# Design review: a minibinder against the UPF0538 protein C2orf76 homolog

The target is the UPF0538 protein C2orf76 homolog from Deuterostomia.

Target sequence: MAAEEATLTVRLIRSFEHRNFKPVVYHGVNLHQTVKEFIIFLKQDVPLRTSLPPPLRNYKYDTLKILHQAHKAKTNELVLGLEDDDTLLLKEDRTLKDSGVASETEIAFFCGEDYKRYKANPISSW

Starting binder sequence: SNYEGYDPMEVKYMREIEELERMMERAQQRIAARYNEEDAADFRELLFWREETKRNLREYQARKAQ

A model of the two together, with the target as the first chain:
């Protein structure tokens, strides 16, 4: 069975209120792998990227969410849109394809615990 | 650098600050050799993270002192 592969941009987000996120491009991503398998791969790969600032390299990423193009980081107050978690947060037991990931999809990678905290009080961090 | 008397979170921040400073020094050396906007942007990003990490360390230490 031929693997369906995609080029994806992974947006590494440590701070939800600042615009200092870092995109990383991944080529040849197998869309039939599970979200869990992809998270394991990212957790292994990101710490090896010595060109990343240490706070982004060493952070405890564990959660993926599909980004809508309407949430442009350079022009918005929010690095990651807070809407549509029930459809855009990726579930670990599903494949990337079944989660709605296709070539040229941009996916946020962040700490779910910190995201929940930010959602509860998104303005007070200033 | 001597980390005696600091807890693991303080050490983590201090190590990150040290690496950021080394990366900033290297970016400055590249800019001095041949200026380009990519290296200048890299330096500004590193500066942001160094200042953010210093602030996180200070806030952590203040909370410990309470």
């Amino acid at each position: 069975m031929a693997a369906e592969e995609a080029t994806l941009t992974v947006r590494l987000i440590r701070s939800f209120e600042h615009r200092n996120f870092k995109p990383v491009v991944y080529h040849g991503v197998n869309l039939h792998q599970t979200v869990k398998e992809f998270i394991i791969f990212l957790k292994q790969d990101v710490p090896l990227r010595t060109s990343l600032p240490p706070p982004l390299r060493n952070y405890k990423y564990d959660t993926l969410k599909i980004l809508h193009q309407a949430h442009k980081a350079k022009t918005n107050e929010l690095v990651l849109g807070l809407e549509d978690d029930d459809t855009l947060l990726l579930k670990e037991d599903r494949t990337l394809k079944d989660s709605g990931v296709a070539s040229e999809t941009e996916i946020a990678f962040f700490c779910g615990e910190d995201y929940k905290r930010y959602k509860a009080n998104p303005i007070s961090s200033w | 650098s001597n980390y005696e008397g600091y807890d693991p979170m303080e050490v983590k921040y201090m190590r990150e600050i040290e690496e950021l400073e080394r990366m900033m020094e290297r970016a400055q050396q590249r800019i001095a050799a041949r200026y380009n906007e990519e290296d200048a942007a890299d330096f500004r990003e590193l500066l942001f993270w160094r200042e953010e990490t210093k602030r996180n360390l200070r806030e952590y230490q203040a909370r410990k002192a309470q």

Nothing here is measured in a laboratory: every structure and every outcome is a computed prediction.

## 1. F48T

The first candidate puts threonine in place of F48, which sits on the binder's second helix and rests against target H18 and N20. What follows for predicted binding is severe impairment. The model can no longer place the binder with confidence, so the starting design remains the parent sequence. Threonine is probably too short to cover the surface that the ring covers.

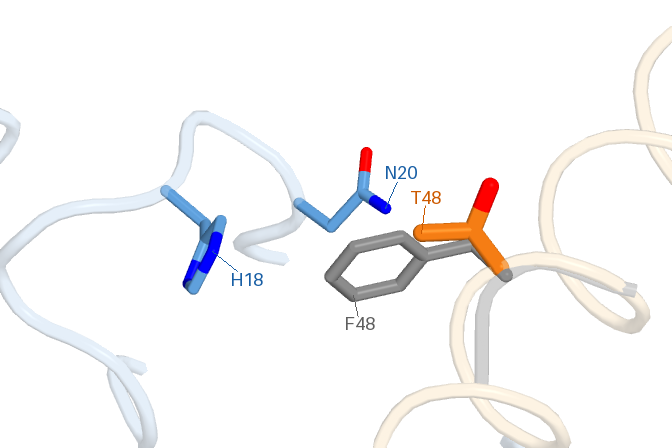
F48T overlaid on the parent's pose near target H18 and N20, with the old side chain gray, the new one orange and target residues blue. These views use one predicted model apiece and draw its polar contacts as dashes; the text counts only contacts that most of the models share.

## 2. E45M

Binder E45, also on the second helix, forms a salt bridge with target K22. What happens to predicted binding with E45M is that it goes up, and this candidate becomes the parent sequence.

M45 lies against target N20, K22 and L56, while binder D42 takes over the salt bridge to K22. The likely benefit is that the binder gains nonpolar contact and still offers the lysine a charged partner.

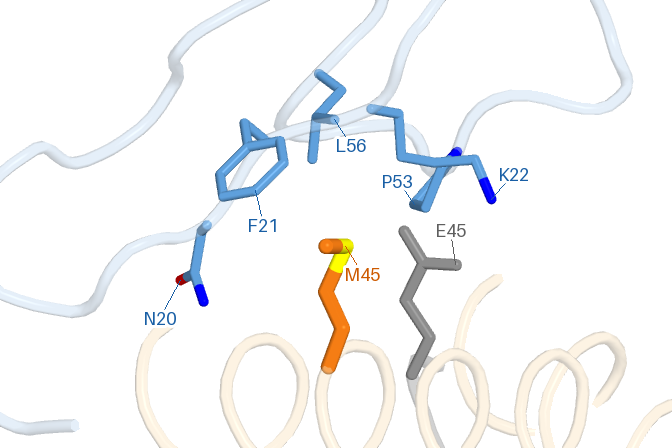
E45M beside target N20, F21, K22, P53 and L56.

## 3. M23I

M23, on the binder's first helix, touches target P53 in the loop just before a helix. It seems from the model that the M23I variant binds far less strongly than the parent sequence, and the swap is dropped. No reliable bound arrangement emerges. Both side chains are hydrophobic, so shape may be the cause: isoleucine branches near the backbone and lacks methionine's flexible reach.

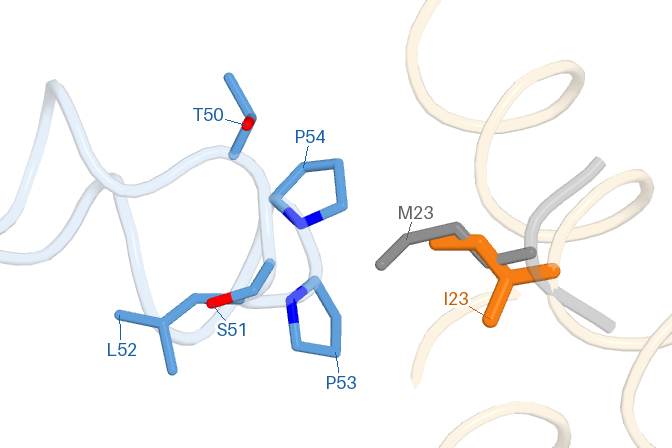
M23I with the target stretch from T50 to P54.

## 4. E19W

E19, on the binder's first helix, leans on target P54 and forms a salt bridge with target R57. The binder is changed by E19W, and what follows is a large loss of predicted binding. The binder's position becomes uncertain, and E19 stays. Tryptophan cannot supply the negative charge, and its bulk may also be hard to fit beside the proline.

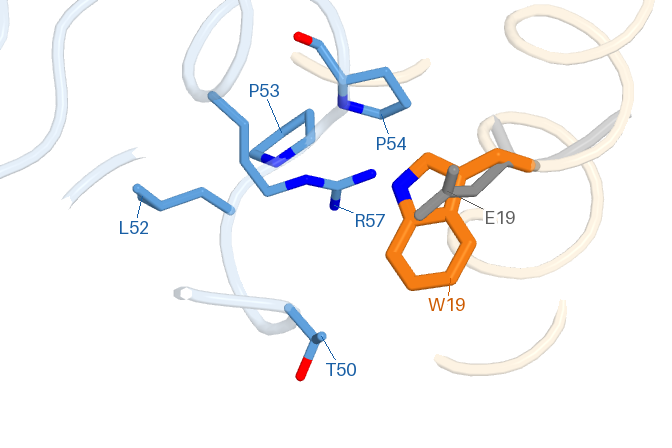
E19W overlaid on the parent's pose, with target T50, L52, P53, P54 and R57.

## 5. E19R

This swap reverses the charge of the same binder glutamate, next to target P54 and R57. What happens to computed binding with E19R is that it falls sharply, leaving the parent sequence unchanged. There is no trustworthy complex to inspect, but repulsion is a plausible cause, since an arginine now faces the arginine that glutamate attracts.

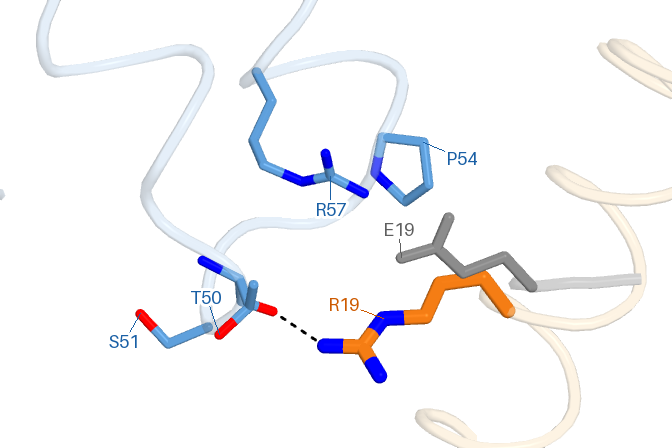
E19R near target T50, S51, P54 and R57.

## 6. L20I+D42T+F48L

In the parent sequence, L20 on the first helix contacts target P54 and P55. On the second, D42 pairs with target K22, and F48 meets target H18 and N20. The L20I+D42T+F48L variant seems, in prediction, to bind much less strongly than the parent sequence, and none of its swaps is kept.

The model finds no convincing placement. Losing the charge at binder position 42 or reshaping either hydrophobic contact could be responsible, and this candidate cannot separate those effects.

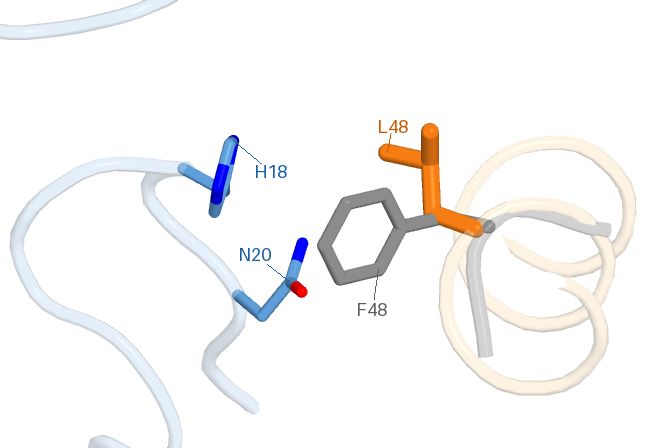
The F48L swap overlaid on the parent's pose, beside target H18 and N20.

## 7. E19K+L46I+F48L

The binder is changed by E19K+L46I+F48L. These swaps replace the glutamate at target P54 and R57, a second-helix leucine against target P53, and the ring at target H18 and N20. What follows for modelled binding is heavy impairment, so the parent sequence stands.

The bound arrangement is too uncertain to read. By analogy with E19R, the charge reversal might be enough, which leaves the individual costs of L46I and F48L unknown.

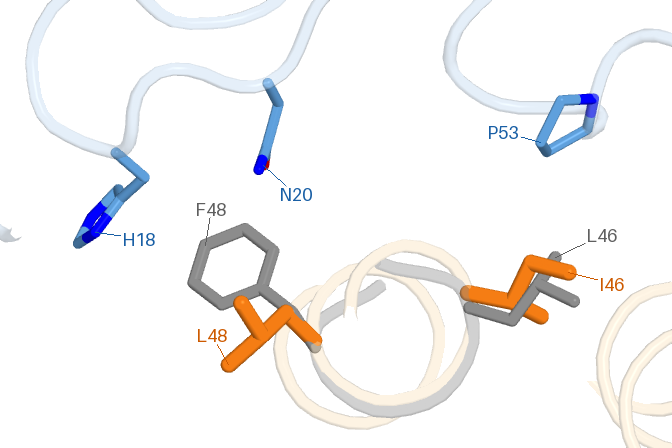
F48L and L46I overlaid on the parent's pose, with target H18, N20 and P53.

## 8. E19N

Here a shorter, neutral amide replaces binder E19, the partner of target P54 and R57. What happens to predicted binding with E19N is that it goes down, and glutamate is retained.

N19 still touches target P54, but the salt bridge is gone. The swaps at this position together suggest that negative charge matters: removing it has a cost, and adding bulk or positive charge costs more.

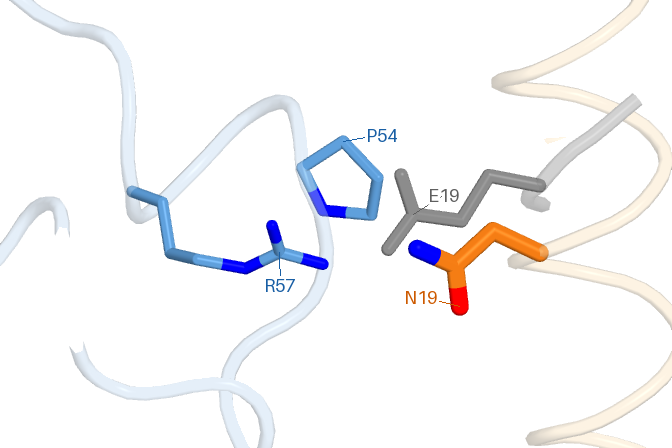
E19N next to target P54 and R57.

## 9. L20M+F48V+W49D

Binder L20 contacts target P54 and P55, and binder F48 contacts target H18 and N20. Its neighbor W49 lies against target R14, N20 and P55, with a hydrogen bond to N20. It seems that the L20M+F48V+W49D variant, as modelled, binds far less strongly than the parent sequence, and it is set aside.

No dependable complex is predicted. Removing two adjacent aromatic side chains and putting a charge by a proline surface probably undermines the packing, though no single swap can be blamed.

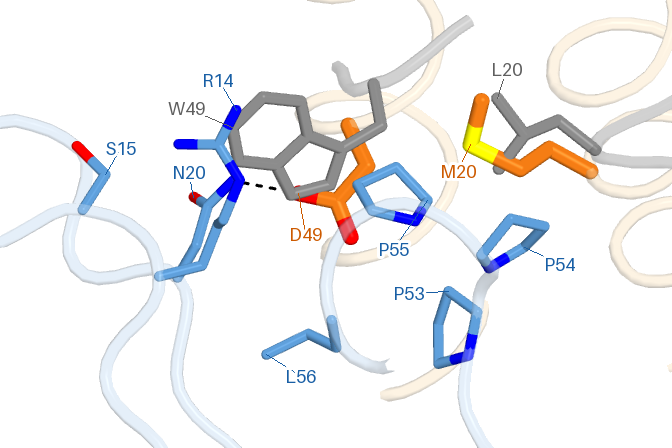
W49D and L20M among target R14, S15, N20 and P53 to L56.

## 10. M45S

The binder is changed by M45S, which shortens the side chain that reaches target N20, K22 and L56. What follows for predicted binding is enhancement, and this candidate becomes the parent sequence.

S45 only grazes target N20 and K22, while binder M23 gains contact with target P54. The local contacts do not explain the gain. A small residue here may let the binder settle differently against the prolines.

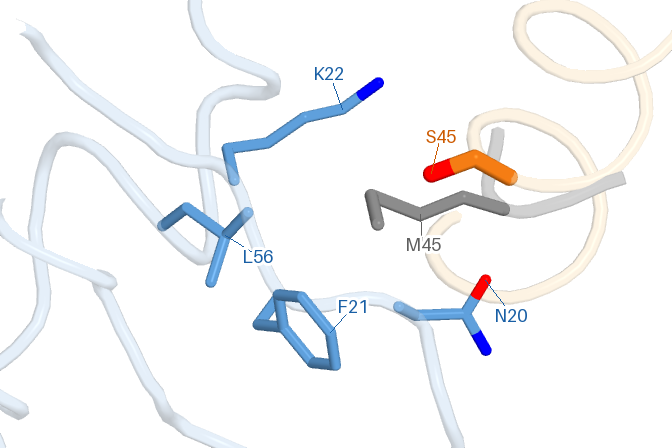
M45S with target N20, F21, K22 and L56.

## 11. S45Q

Binder S45, in only faint contact with target N20 and K22, is swapped for the longer glutamine. What happens to expected binding is that it drops steeply, so serine stays.

Q45 presses against target N20, but contacts disappear elsewhere: binder M23 leaves target P54, binder F48 leaves target N20, and binder W49 leaves target P53. Accommodating the polar amide may shift the binder at the expense of both helices.

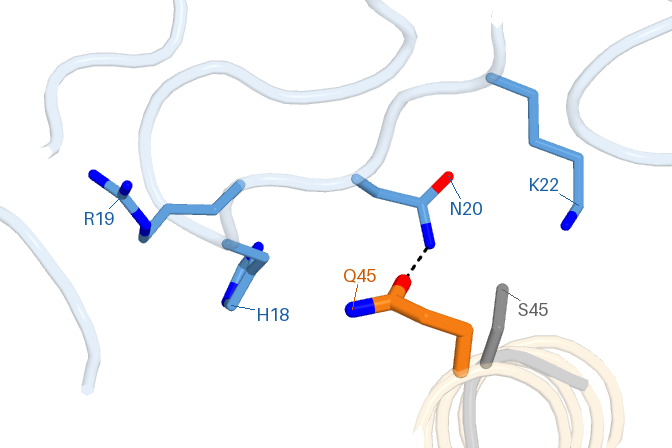
S45Q near target H18, R19, N20 and K22.

## 12. E16D

E16, on the binder's first helix, touches target P54 and hydrogen bonds to target N58. It seems from the prediction that the E16D variant binds less strongly than the parent sequence, and this candidate is not adopted.

D16 keeps the proline contact but loses the hydrogen bond. Binder M23 also loses target P54, and binder W49 loses target P53. The charge is unchanged, so aspartate's shorter reach is the likely cause.

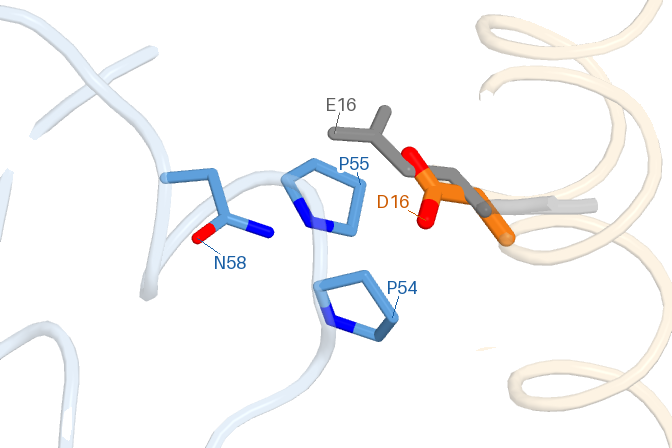
E16D beside target P54, P55 and N58.

## 13. E16K

The binder is changed by E16K, placing a positive charge where glutamate meets target P54 and N58. What follows for computed binding is major impairment, and the parent sequence is kept. The model settles on no credible placement. Lysine cannot accept a hydrogen bond as glutamate does, and it may be unwelcome so near target R57.

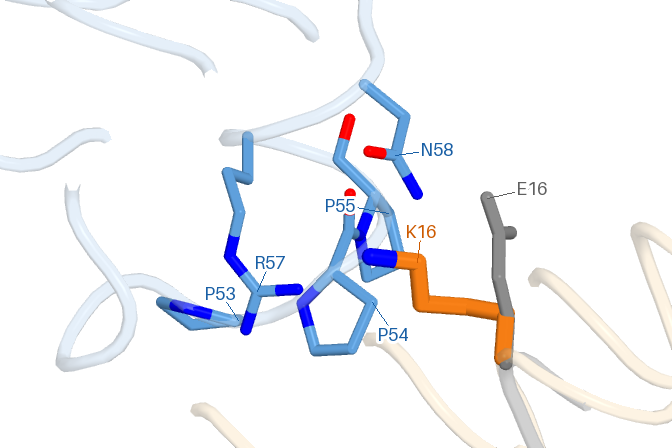
E16K overlaid on the parent's pose, with target P53, P54, P55, R57 and N58.

## 14. S45N

This candidate puts asparagine at binder position 45, where serine just brushes target N20 and K22. What happens to predicted binding with S45N is that it declines, so the swap is not carried forward.

N45 contacts target N20, and binder M23 slips off target P54. This resembles a milder S45Q. Since glutamate also ranks below methionine, the site seems to disfavor polar side chains larger than serine.

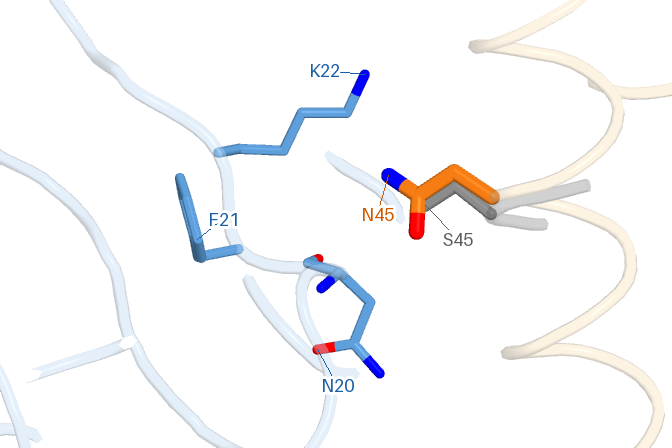
S45N with target N20, F21 and K22.

## 15. E16D+S45M+W49F

In the parent sequence, E16 meets target P54 and N58, S45 skims target N20 and K22, and W49 spans target R14, N20, P53, P55 and L56. The E16D+S45M+W49F variant seems, in the model, to bind far more strongly than the parent sequence, and all three swaps are carried forward.

F49 touches the same target residues as the tryptophan, and M45 again reaches target N20, K22 and L56. Binder E52 gains a salt bridge with target R14. Binder D16 retains target P54 without the hydrogen bond, while binder M23 loses that proline.

The smaller ring may give the new salt bridge room to form, but W49F is never tested alone. E16D by itself is unfavorable, and serine outranks methionine in candidate 10, so the gain can be credited only to the combination.

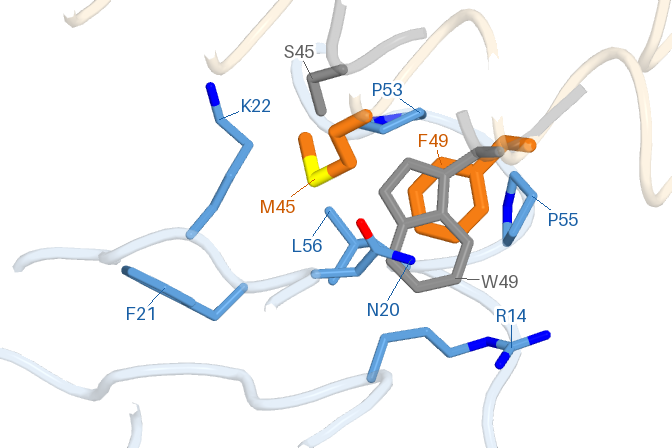
W49F and S45M among target R14, N20, F21, K22, P53, P55 and L56.

## 16. F49M+E52D+T53V

The binder's second helix is changed by F49M+E52D+T53V. Beforehand, F49 covers target R14, N20, P53, P55 and L56, binder E52 pairs with target R14, and binder T53 scarcely reaches target P55. What follows for predicted binding is impairment, and the parent sequence holds.

M49 keeps the ring's contacts except target R14. D52 only grazes that arginine, and V53 remains marginal at target P55. A looser hold on R14 is the likely cause, though the share of each swap is unknown.

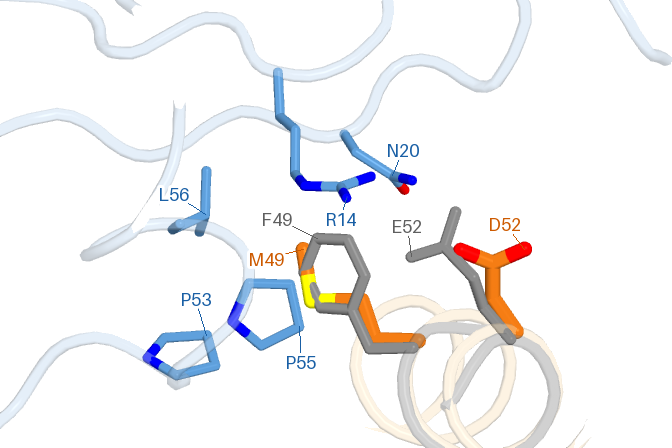
F49M and E52D near target R14, N20, P53, P55 and L56.

## The resulting design

Candidate 15 is the best of the series, with predicted binding far above that of the start. It differs from the starting binder by E16D+E45M+W49F, and its interface is modelled with confidence.

Final binder sequence: SNYEGYDPMEVKYMRDIEELERMMERAQQRIAARYNEEDAADFRMLLFFREETKRNLREYQARKAQ

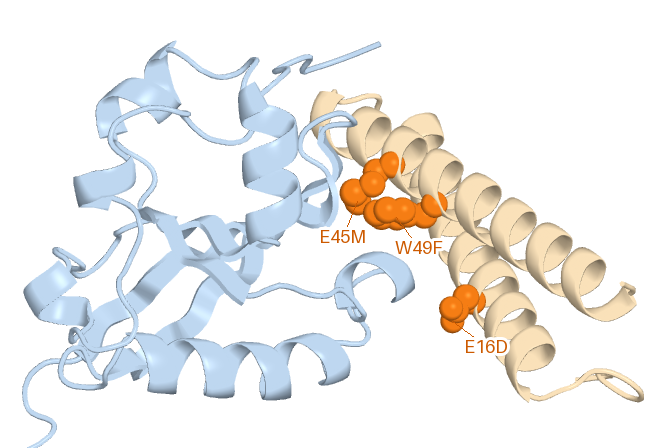
The whole final complex, with the target pale blue, the binder pale orange and the side chains that differ from the start as orange spheres.

## What this target wants from a binder

The predictions favor hydrophobic cover over target P53 to L56, supplied by binder L20, M23, L46 and F49, with binder F48 against target H18. Single swaps support methionine over isoleucine at position 23 and phenylalanine over threonine at 48. The case for leucines at 20 and 46 and an aromatic ring at 49 rests on contacts and combined swaps, so it is less certain.

Around that patch, the predictions favor acidic partners for the target's basic residues: binder E19 for R57, D42 for K22 and E52 for R14. The evidence is most direct for E19. Binder position 16 also suits an acid, with glutamate preferred in the single comparison and aspartate present in the best combination. Position 45 does well with small serine or flexible, nonpolar methionine.

The models argue against positive charge at binder positions 16 and 19, tryptophan or asparagine at 19, amides at 45, and giving up the aromatic pair at 48 and 49. They also favor judging swaps in context, because one that lowers predicted binding alone can still belong to the best design.